# Mutating a Minibinder Against an IstB ATP-Binding Protein

The target was an IstB domain ATP-binding protein from *Streptomyces*.

Target sequence: MATAAVADPPGTVPSPSPLPPAPTAPPIPAELEAVLKRMRFPYLRRAAPDVLATARSQRWDPAEVVRILLEEEIKGRDDATRRNHRKQAQLPSGKTFDSWREEDSSIPAPTLHALMTLEWVSRAENLACAGPSGTGKSHLAEALANKAIDEGMKVSWFTLESLTAHLGRATVDNTVSKAVAKITRSDLIIVDDIGMLPSGQAAAEAFYRVIDAAYERRSVIVTSNLHPSGFDSIMPKTLATAAVDRLLHHAHVVLTEGSSLRLTQATTGQGVVPLHQPG

Starting binder: SALREYIASFKFKSDENKLLFLEIFYRIIKEALKNSGGAQAEIYKEQLKVLEEEIEKAKKRLSQ

In silico complex, binder last:
């Protein structure tokens, strides 16, 4: 606000010179700075010179000045929190709803909009995104994760493979309970690319530990390609089934791209290439 | 139907594995139906009917 056009206020500031007429705001009183430092209000302190100068110039009500200064501190703290949560989440690519194209998705708009509210996260409900590869499942999961971070939530992103490796290392180190507790401190946990079921003993155990610990306390998004890859391996069916039952008990389920299940392509005859592959 | 062709395109090591796949697939479609209406809901209902038939076939083979 205190630009060259706002350099209208005269006073103790230097008079106009050949230098640019956009003066800097005077520093705040040392007593005020000391109080702000003790209160740990760094964002308010940084904003105070410009806000106070503008407030004098425009004769703002004192209550408005207090509100604006406190809002600067809130904004700064929220920005720092979002930056920290985004760093910790380890999102794979940074996809958001800004890059979402509804024409590329078979998800009904009312369903998408309900998911975007994130109210289901506050209720510790889950989301399963199912559909063939390339149908936007991971994009949806990442866009929701980014939105959750923007709203101040903690998020943790895994593939099934990386989760399995992470908890496998924790098992060797005898730190599994600690690792699971750390994961479930997140408000939203994503386990990308689980296949139809987590196949293999280690993957099923890792998945179950997270789902069980999160059950009715934290939200989990999973993405599934609806493909039985890995069903030929030794599968701990009781464990994998228990994990899926807990996941789906309080879950929203969306299917991406009906034509990828060969329903639309078979009925329309449009010649769109099927994406599914034999075993 | 297209769903039957999709299921038939896979080879399963055992009838137990096939039944498990079908039951999870059924569960997934059933939950998706809750979020749908209109023509999409009717598609899901037909898919559930196909899955119910395939599940019964698999159960029958396992009980023999």
């Amino acid at each position: 606000m205190a630009t060259a056009a706002v350099a209208d206020p005269p006073g103790t500031v230097p008079s106009p010179s050949p230098l640019p007429p956009a003066p800097t705001a005077p520093p705040i009183p040392a007593e005020l700075e000391a109080v702000l430092k003790r209160m740990r209000f760094p964002y308010l302190r940084r904003a105070a010179p410009d806000v106070l100068a503008t407030a004098r110039s425009q004769r703002w009500d004192p209550a408005e000045v207090v509100r604006i200064l406190l809002e600067e501190e809130i904004k700064g703290r929220d920005d720092a929190t979002r930056r920290n949560h985004r760093k910790q989440a380890q999102l794979p690519s940074g996809k958001t709803f800004d890059s979402w194209r509804e024409e590329d998705s078979s998800i009904p708009a009312p369903t998408l909009h309900a998911l975007m509210t994130l109210e289901w996260v506050s209720r510790a409900e889950n989301l399963a995104c199912a559909g063939p590869s390339g149908t936007g499942k991971s994009h949806l999961a990442e866009a929701l994760a980014n939105k959750a971070i923007d709203e101040g939530m903690k998020v943790s992103w895994f593939t099934l493979e990386s989760l399995t490796a992470h908890l496998g290392r924790a098992t060797v180190d005898n730190t599994v309970s600690k690792a699971v507790a750390k994961i479930t401190r997140s408000d939203l946990i994503i386990v990308d690319d689980i296949g139809m079921l987590p196949s293999g003993q280690a993957a099923a155990e890792a998945f179950y530990r997270v789902i069980d610990a999160a059950y009715e306390r934290r939200s989990v998004i999973v993405t599934s390609n609806l493909h039985p890859s890995g069903f030929d391996s030794i599968m701990p069916k009781t464990l994998a089934t228990a994990a899926v039952d807990r996941l789906l008990h309080h879950a929203h389920v969306v299917l991406t791209e009906g034509s990828s299940l060969r329903l639309t392509q078979a009925t329309t005859g449009q010649g769109v290439v099927p994406l599914h592959q034999p075993g | 139907s297209a769903l039957r062709e999709y299921i038939a395109s896979f080879k399963f090591k055992s009838d137990e594995n096939k039944l498990l796949f079908l039951e999870i697939f059924y569960r997934i479609i059933k939950e998706a139906l809750k979020n749908s209406g209109g023509a999409q809901a009717e598609i899901y209902k037909e898919q559930l009917k196909v899955l119910e038939e395939e599940i019964e076939k698999a159960k029958k083979r396992l009980s023999q």

All structures and outcomes were computed, and none was confirmed by experiment.

## Candidate 1: Phe10→Ile/Glu16→Tyr/Glu31→Phe

In the starting binder, loop residue Phe10 rested on the target's His227 and Pro228. On helix 2, Glu16 formed a salt bridge with target Lys237, and Glu31 touched target Val253. With these mutations, predicted engagement was severely impaired, and the starting design remained the incumbent. The complex could not be modelled reliably, so no single mutation could be blamed.

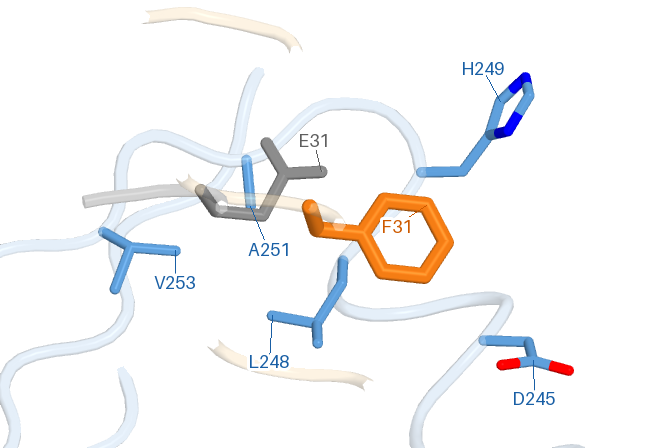
Glu31→Phe near Leu248 and Val253, with the old side chain gray, the new one orange and target residues blue. Each close-up shows one of several predicted models, with close polar atoms joined by dashes; a bond that most other predictions lack is treated as absent in the text.

## Candidate 2: Phe21→Trp/Arg27→Lys/Val50→Ile

On helix 2, Phe21 contacted target Met196, Pro228 and Phe231, while Arg27 paired with Asp245 and touched Leu248. Val50, on helix 3, had no lasting target contact. This candidate came out ahead in the predictions and became the incumbent.

The binder shifted. Trp21 kept the old contacts and hydrogen-bonded to the target's Leu226 backbone, while Tyr6 lost its bond there. Lys27 kept the salt bridge but left Leu248, and Ile50 stayed clear. The indole NH, which phenylalanine lacks, plausibly helped, though it was never tested alone.

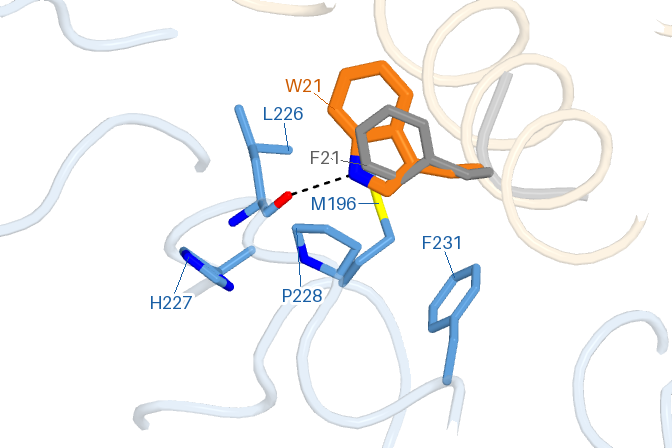
Phe21→Trp among target Met196, Leu226, Pro228 and Phe231.

## Candidate 3: Phe12→Ile/Glu31→Gln/Ala32→Leu

Loop residue Phe12 lay on target Pro228, and Glu31 and Ala32 on Val253. Predicted binding was poorer, and the incumbent stood.

Ile12 added target Phe231, Gln31 hydrogen-bonded to the backbone of Leu248 and Ala251, and Leu32 reached Leu255 and Val273. However, the binder moved, separating Leu20 from target Phe231 and Tyr44 from Leu255, losses that may have outweighed the gains.

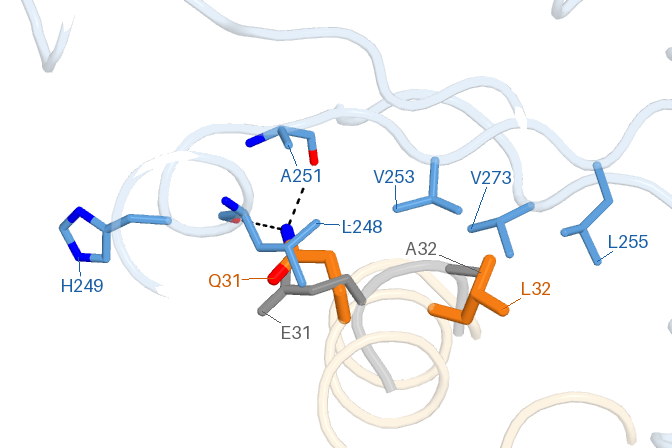
Glu31→Gln/Ala32→Leu near target Leu248, Ala251, Val253 and Leu255.

## Candidate 4: Lys13→Gln

Lys13, in the binder's loop, lay against target Asp232. The variant was predicted to bind about as well as the incumbent and was not retained. Gln13 kept the contact, and Asn17 gained a hydrogen bond to target Lys237. A positive charge appeared dispensable here.

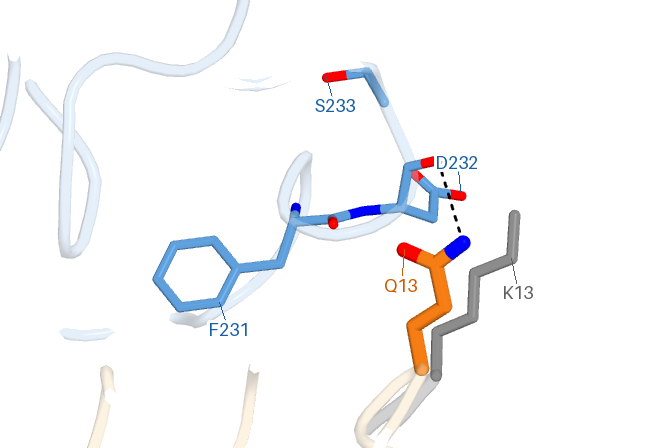
Lys13→Gln beside target Asp232.

## Candidate 5: Glu31→Ile

Glu31 touched the target strand at Val253. With isoleucine there, modelled engagement was enhanced, giving a new incumbent. Ile31 packed against both Val253 and the target's helical Leu248. A branched hydrocarbon probably suited this nonpolar surface better than a carboxylate, which is costly to strip of water.

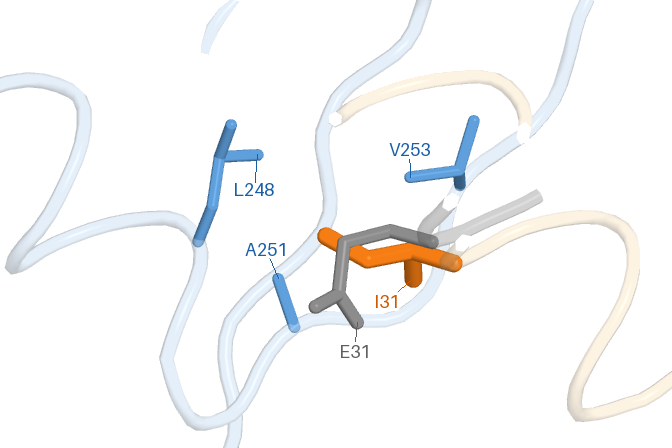
Glu31→Ile beside target Leu248 and Val253.

## Candidate 6: Ile29→Thr

Ile29, on helix 2, contacted target Leu255. The mutant came out level with the incumbent in the predictions and was set aside. Thr29 still touched Leu255, and a shift brought Lys27, Ile28 and Ala32 against target Leu248, Val253 and Leu255, respectively, perhaps compensating for the smaller side chain.

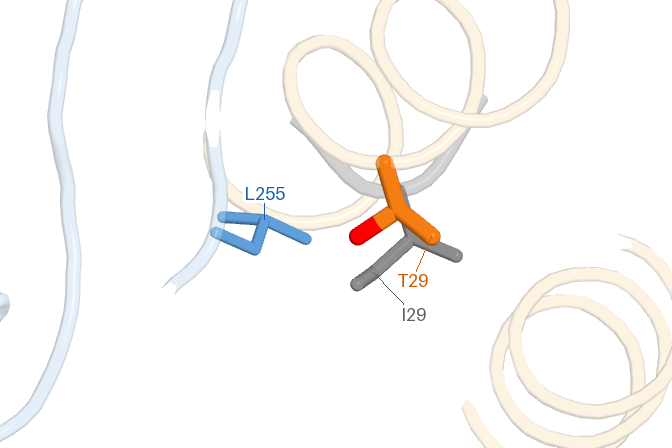
Ile29→Thr beside target Leu255.

## Candidate 7: Gln47→Met

Gln47, on helix 3, only grazed target Leu263. Computed binding was comparable after the mutation, so the incumbent stayed. Met47 settled on Leu263 and Gln40 reached target Pro108, but these apparently peripheral contacts brought no clear benefit.

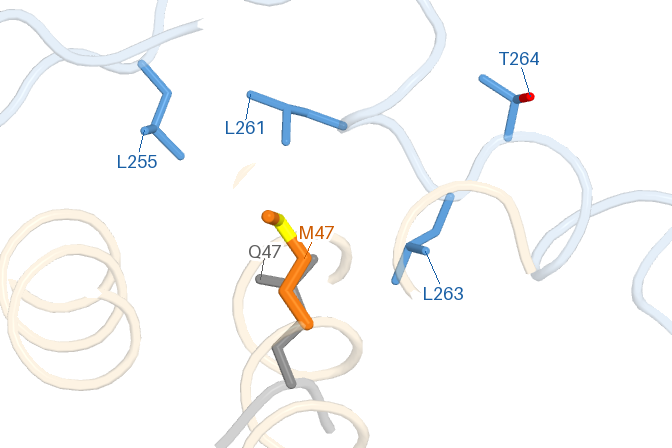
Gln47→Met near target Leu263.

## Candidate 8: Phe10→Leu

Phe10 covered the target's loop residues His227 and Pro228. The leucine variant was expected to bind less avidly than the incumbent and was dropped. Leu10 touched Pro228 alone, and Ala32 lost target Val253. A flat aromatic ring probably spanned histidine and proline better than a shorter aliphatic chain could.

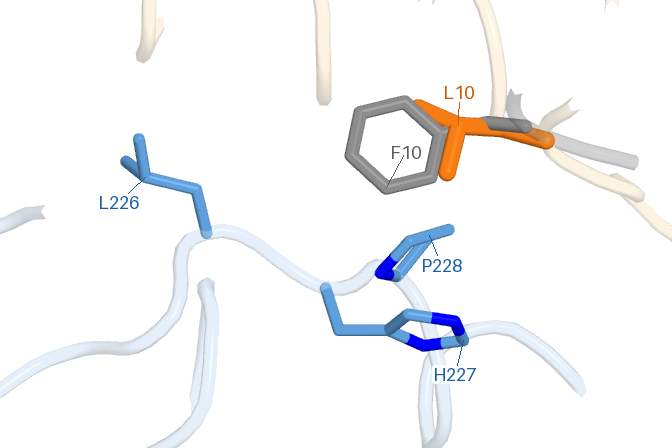
Phe10→Leu beside target His227 and Pro228.

## Candidate 9: Phe10→Leu/Ile24→Val/Phe25→Arg

Besides Phe10 on its target loop, this candidate altered Ile24, which contacted target Met196 and Leu197, and Phe25, which contacted Met196 and Leu226. Predicted engagement was impaired, and the incumbent held.

Leu10 again missed His227. Val24 kept its partners, but Arg25 barely reached Leu226, and the shifted binder lost Trp21's contact with target Phe231. Arginine's charge seemed ill suited to this nonpolar patch, although Phe10→Leu had been unfavorable by itself.

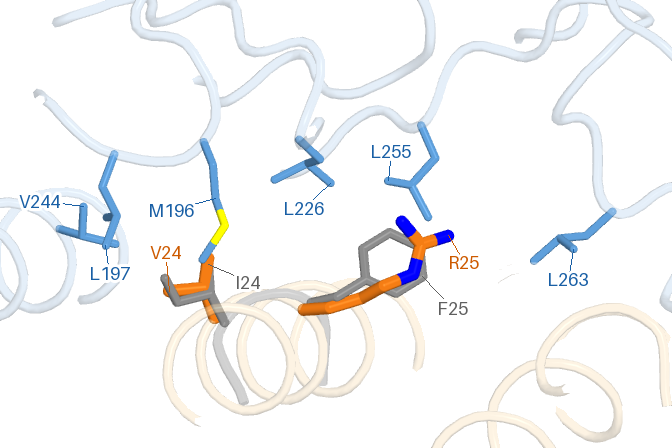
Ile24→Val/Phe25→Arg near target Met196, Leu197 and Leu226.

## Candidate 10: Phe25→Trp

Phe25 sat against the target's loop residues Met196 and Leu226. The mutant fell far behind the incumbent in the predictions and was discarded. Trp25 kept Leu226 but lost Met196, and the binder moved, breaking a salt bridge between Lys13 and target Asp232. The larger indole probably could not fit where the phenyl ring had.

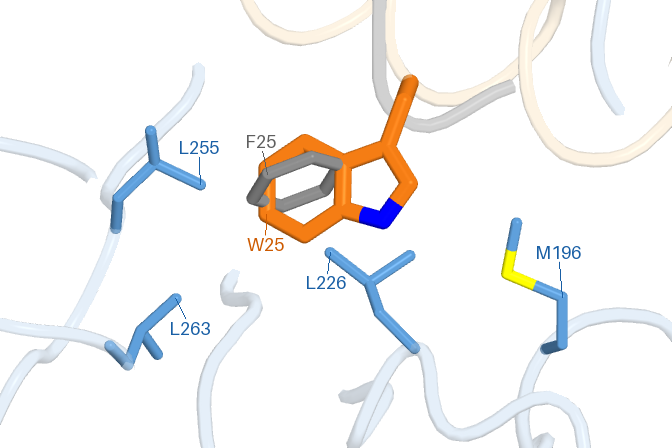
Phe25→Trp near target Met196 and Leu226.

## Candidate 11: Ile28→Phe

Ile28, on helix 2, only brushed target Met196, Leu226, Leu248, Val253 and Leu255. With phenylalanine, predicted binding was better, and this candidate became the incumbent. The binder resettled, with Phe28 against target Ala130, Leu226 and Leu248, and Ile31 reaching His252. The ring likely filled a hydrophobic hollow that isoleucine had left partly empty.

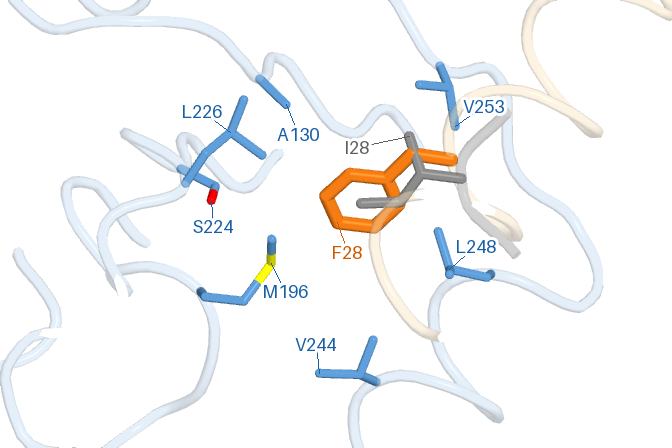
Ile28→Phe among target Ala130, Leu226 and Leu248.

## Candidate 12: Ile43→Lys

Ile43, on helix 3, scarcely touched target Thr268. The variant was modelled to bind about as well as the incumbent and was not adopted. Lys43 formed a salt bridge with target Glu257, and Ala32 met Leu255. Competition from water may have left the ion pair worth little.

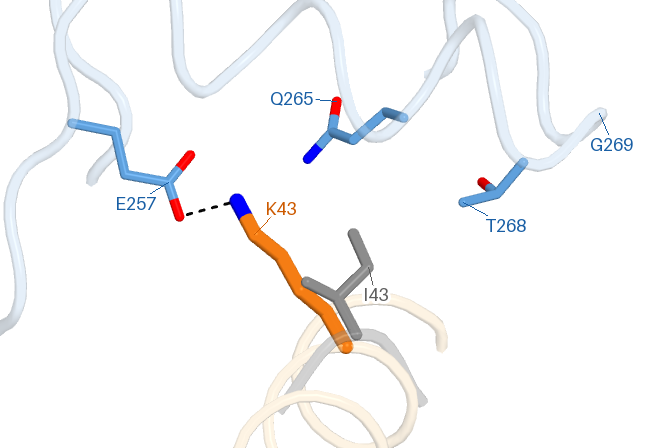
Ile43→Lys near target Glu257 and Thr268.

## Candidate 13: Leu20→Met/Asn35→Ser

On helix 2, Leu20 contacted target Leu197, Phe231 and Lys237, and Asn35 hydrogen-bonded to His252. Predicted engagement was preserved, leaving the incumbent in place. Met20 gave up Leu197, while Ser35 lost the hydrogen bond and merely grazed target Thr111. Neither lost interaction seemed essential.

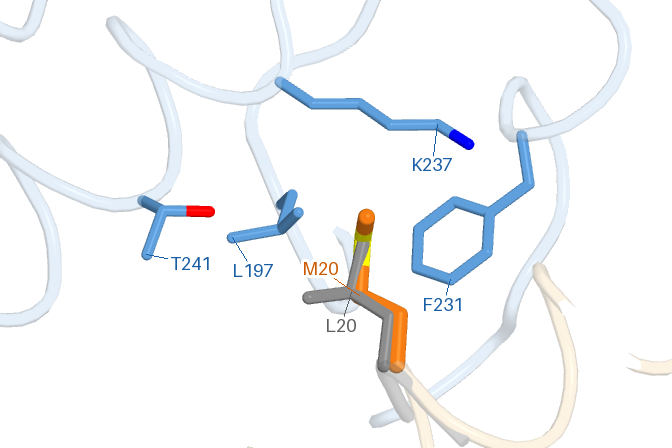
Leu20→Met near target Leu197, Phe231 and Lys237.

## Candidate 14: Leu3→Ile/Leu20→Ala/Ile31→His

Leu3, on helix 1, brushed target Leu261. Leu20 lay on Leu197, Phe231 and Lys237, and Ile31 on Leu248, His252 and Val253. The candidate placed behind the incumbent in the predictions and was abandoned.

In the shifted complex, Ile3 had no lasting contact and Ala20 retained only Phe231. His31 lost His252 but hydrogen-bonded to the Leu248 backbone. Reduced nonpolar packing at positions 20 and 31 was a plausible cause, though their effects were not separated.

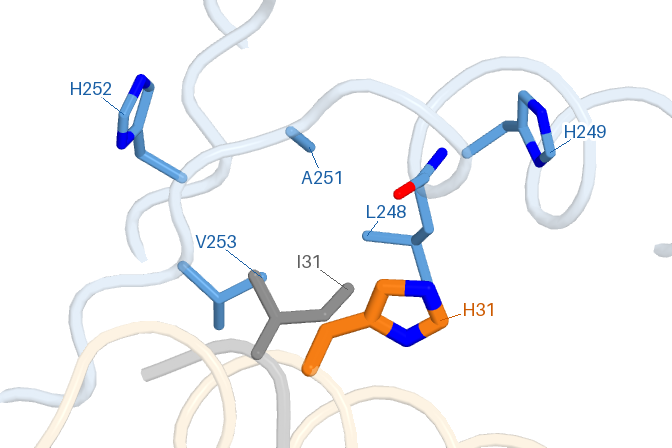
Ile31→His near target Leu248, His252 and Val253.

## Candidate 15: Ile24→Met/Ile43→Lys

Ile24 rested on target Met196 and Leu197, while Ile43 skimmed Thr268. Computed binding was better with this pair, and both mutations passed into the new incumbent.

Met24 kept both partners and extended to target Val244, and Lys43 again paired with Glu257. Asn17 gained a hydrogen bond to target Asp232, while Ile31 left His252. Since Ile43→Lys alone had changed little, the gain probably came from methionine's longer, flexible chain, possibly acting together with the lysine.

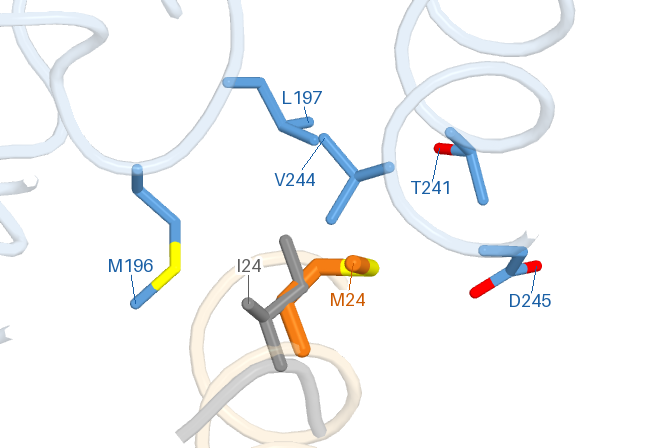
Ile24→Met among target Met196, Leu197 and Val244.

## Candidate 16: Ala2→Ser/Tyr6→Phe/Asn35→Gln

On helix 1, Ala2 had no lasting target contact, and Tyr6 brushed target Pro132, Asn225 and Leu226. Asn35 now only grazed His252. The variant was predicted to bind less avidly than the incumbent and was not kept.

Ser2 remained clear, Phe6 packed against target His227 and Pro228, and Gln35 lay on His252 while hydrogen-bonding to the backbone of Ala251 and Val253. These added contacts did not explain the decline.

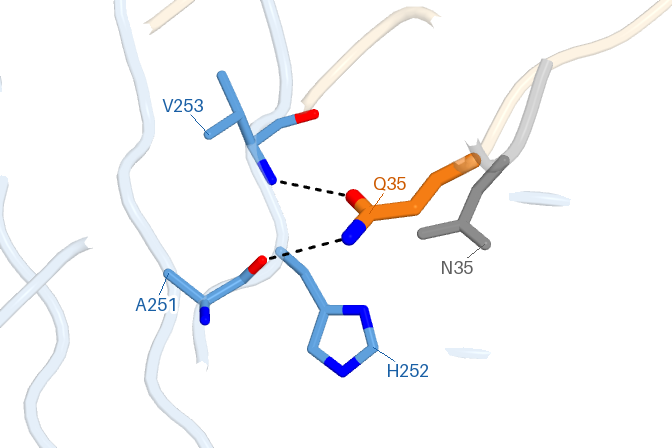
Asn35→Gln beside target Ala251, His252 and Val253.

## What the predictions favored

Candidate 15 was the best design, with far better predicted binding than the start and a confidently modelled interface. It carried Phe21→Trp/Ile24→Met/Arg27→Lys/Ile28→Phe/Glu31→Ile/Ile43→Lys/Val50→Ile.

Final binder: SALREYIASFKFKSDENKLLWLEMFYKFIKIALKNSGGAQAEKYKEQLKILEEEIEKAKKRLSQ

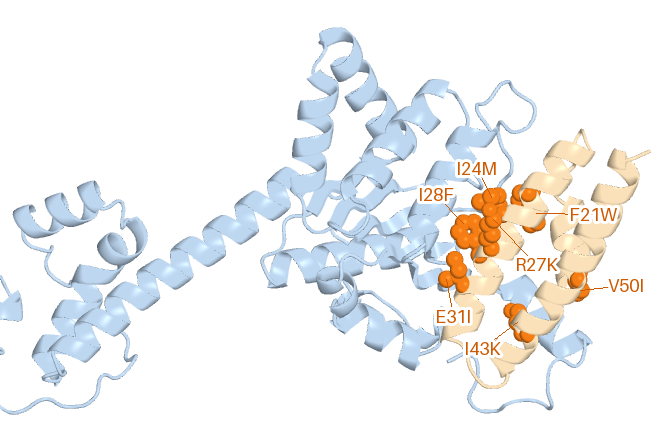
The final complex, with the target pale blue, the binder pale orange and mutated side chains as orange spheres.

The predictions favored a hydrophobic face on helix 2, sized to each part of the target. Long nonpolar chains suited position 20, by target Leu197 and Phe231, and position 24, where methionine reached Val244. Phenylalanine suited position 25, against Met196 and Leu226, and position 28, between Leu226, Leu248 and Val253. Isoleucine at 31 covered Leu248 and Val253. Trp21 combined packing with a backbone hydrogen bond, though its separate value was uncertain. In the binder's loop, Phe10 and Phe12 lay on target Pro228, and position 10 appeared to need its ring.

Polar contacts bordered this face: Asn17 with target Phe231, Asp232 and Lys237, Lys27 with Asp245, and Lys43 with Glu257. Positions 13, 29, 43 and 47 tolerated the substitutions tried.

The predictions disfavored leucine at 10, glutamate at 31 and, most strongly, tryptophan at 25. Arginine at 25 and alanine at 20 were suspect but appeared only in combinations. Filling loosely packed hydrophobic sites was rewarded more consistently than adding hydrogen bonds or salt bridges at the rim.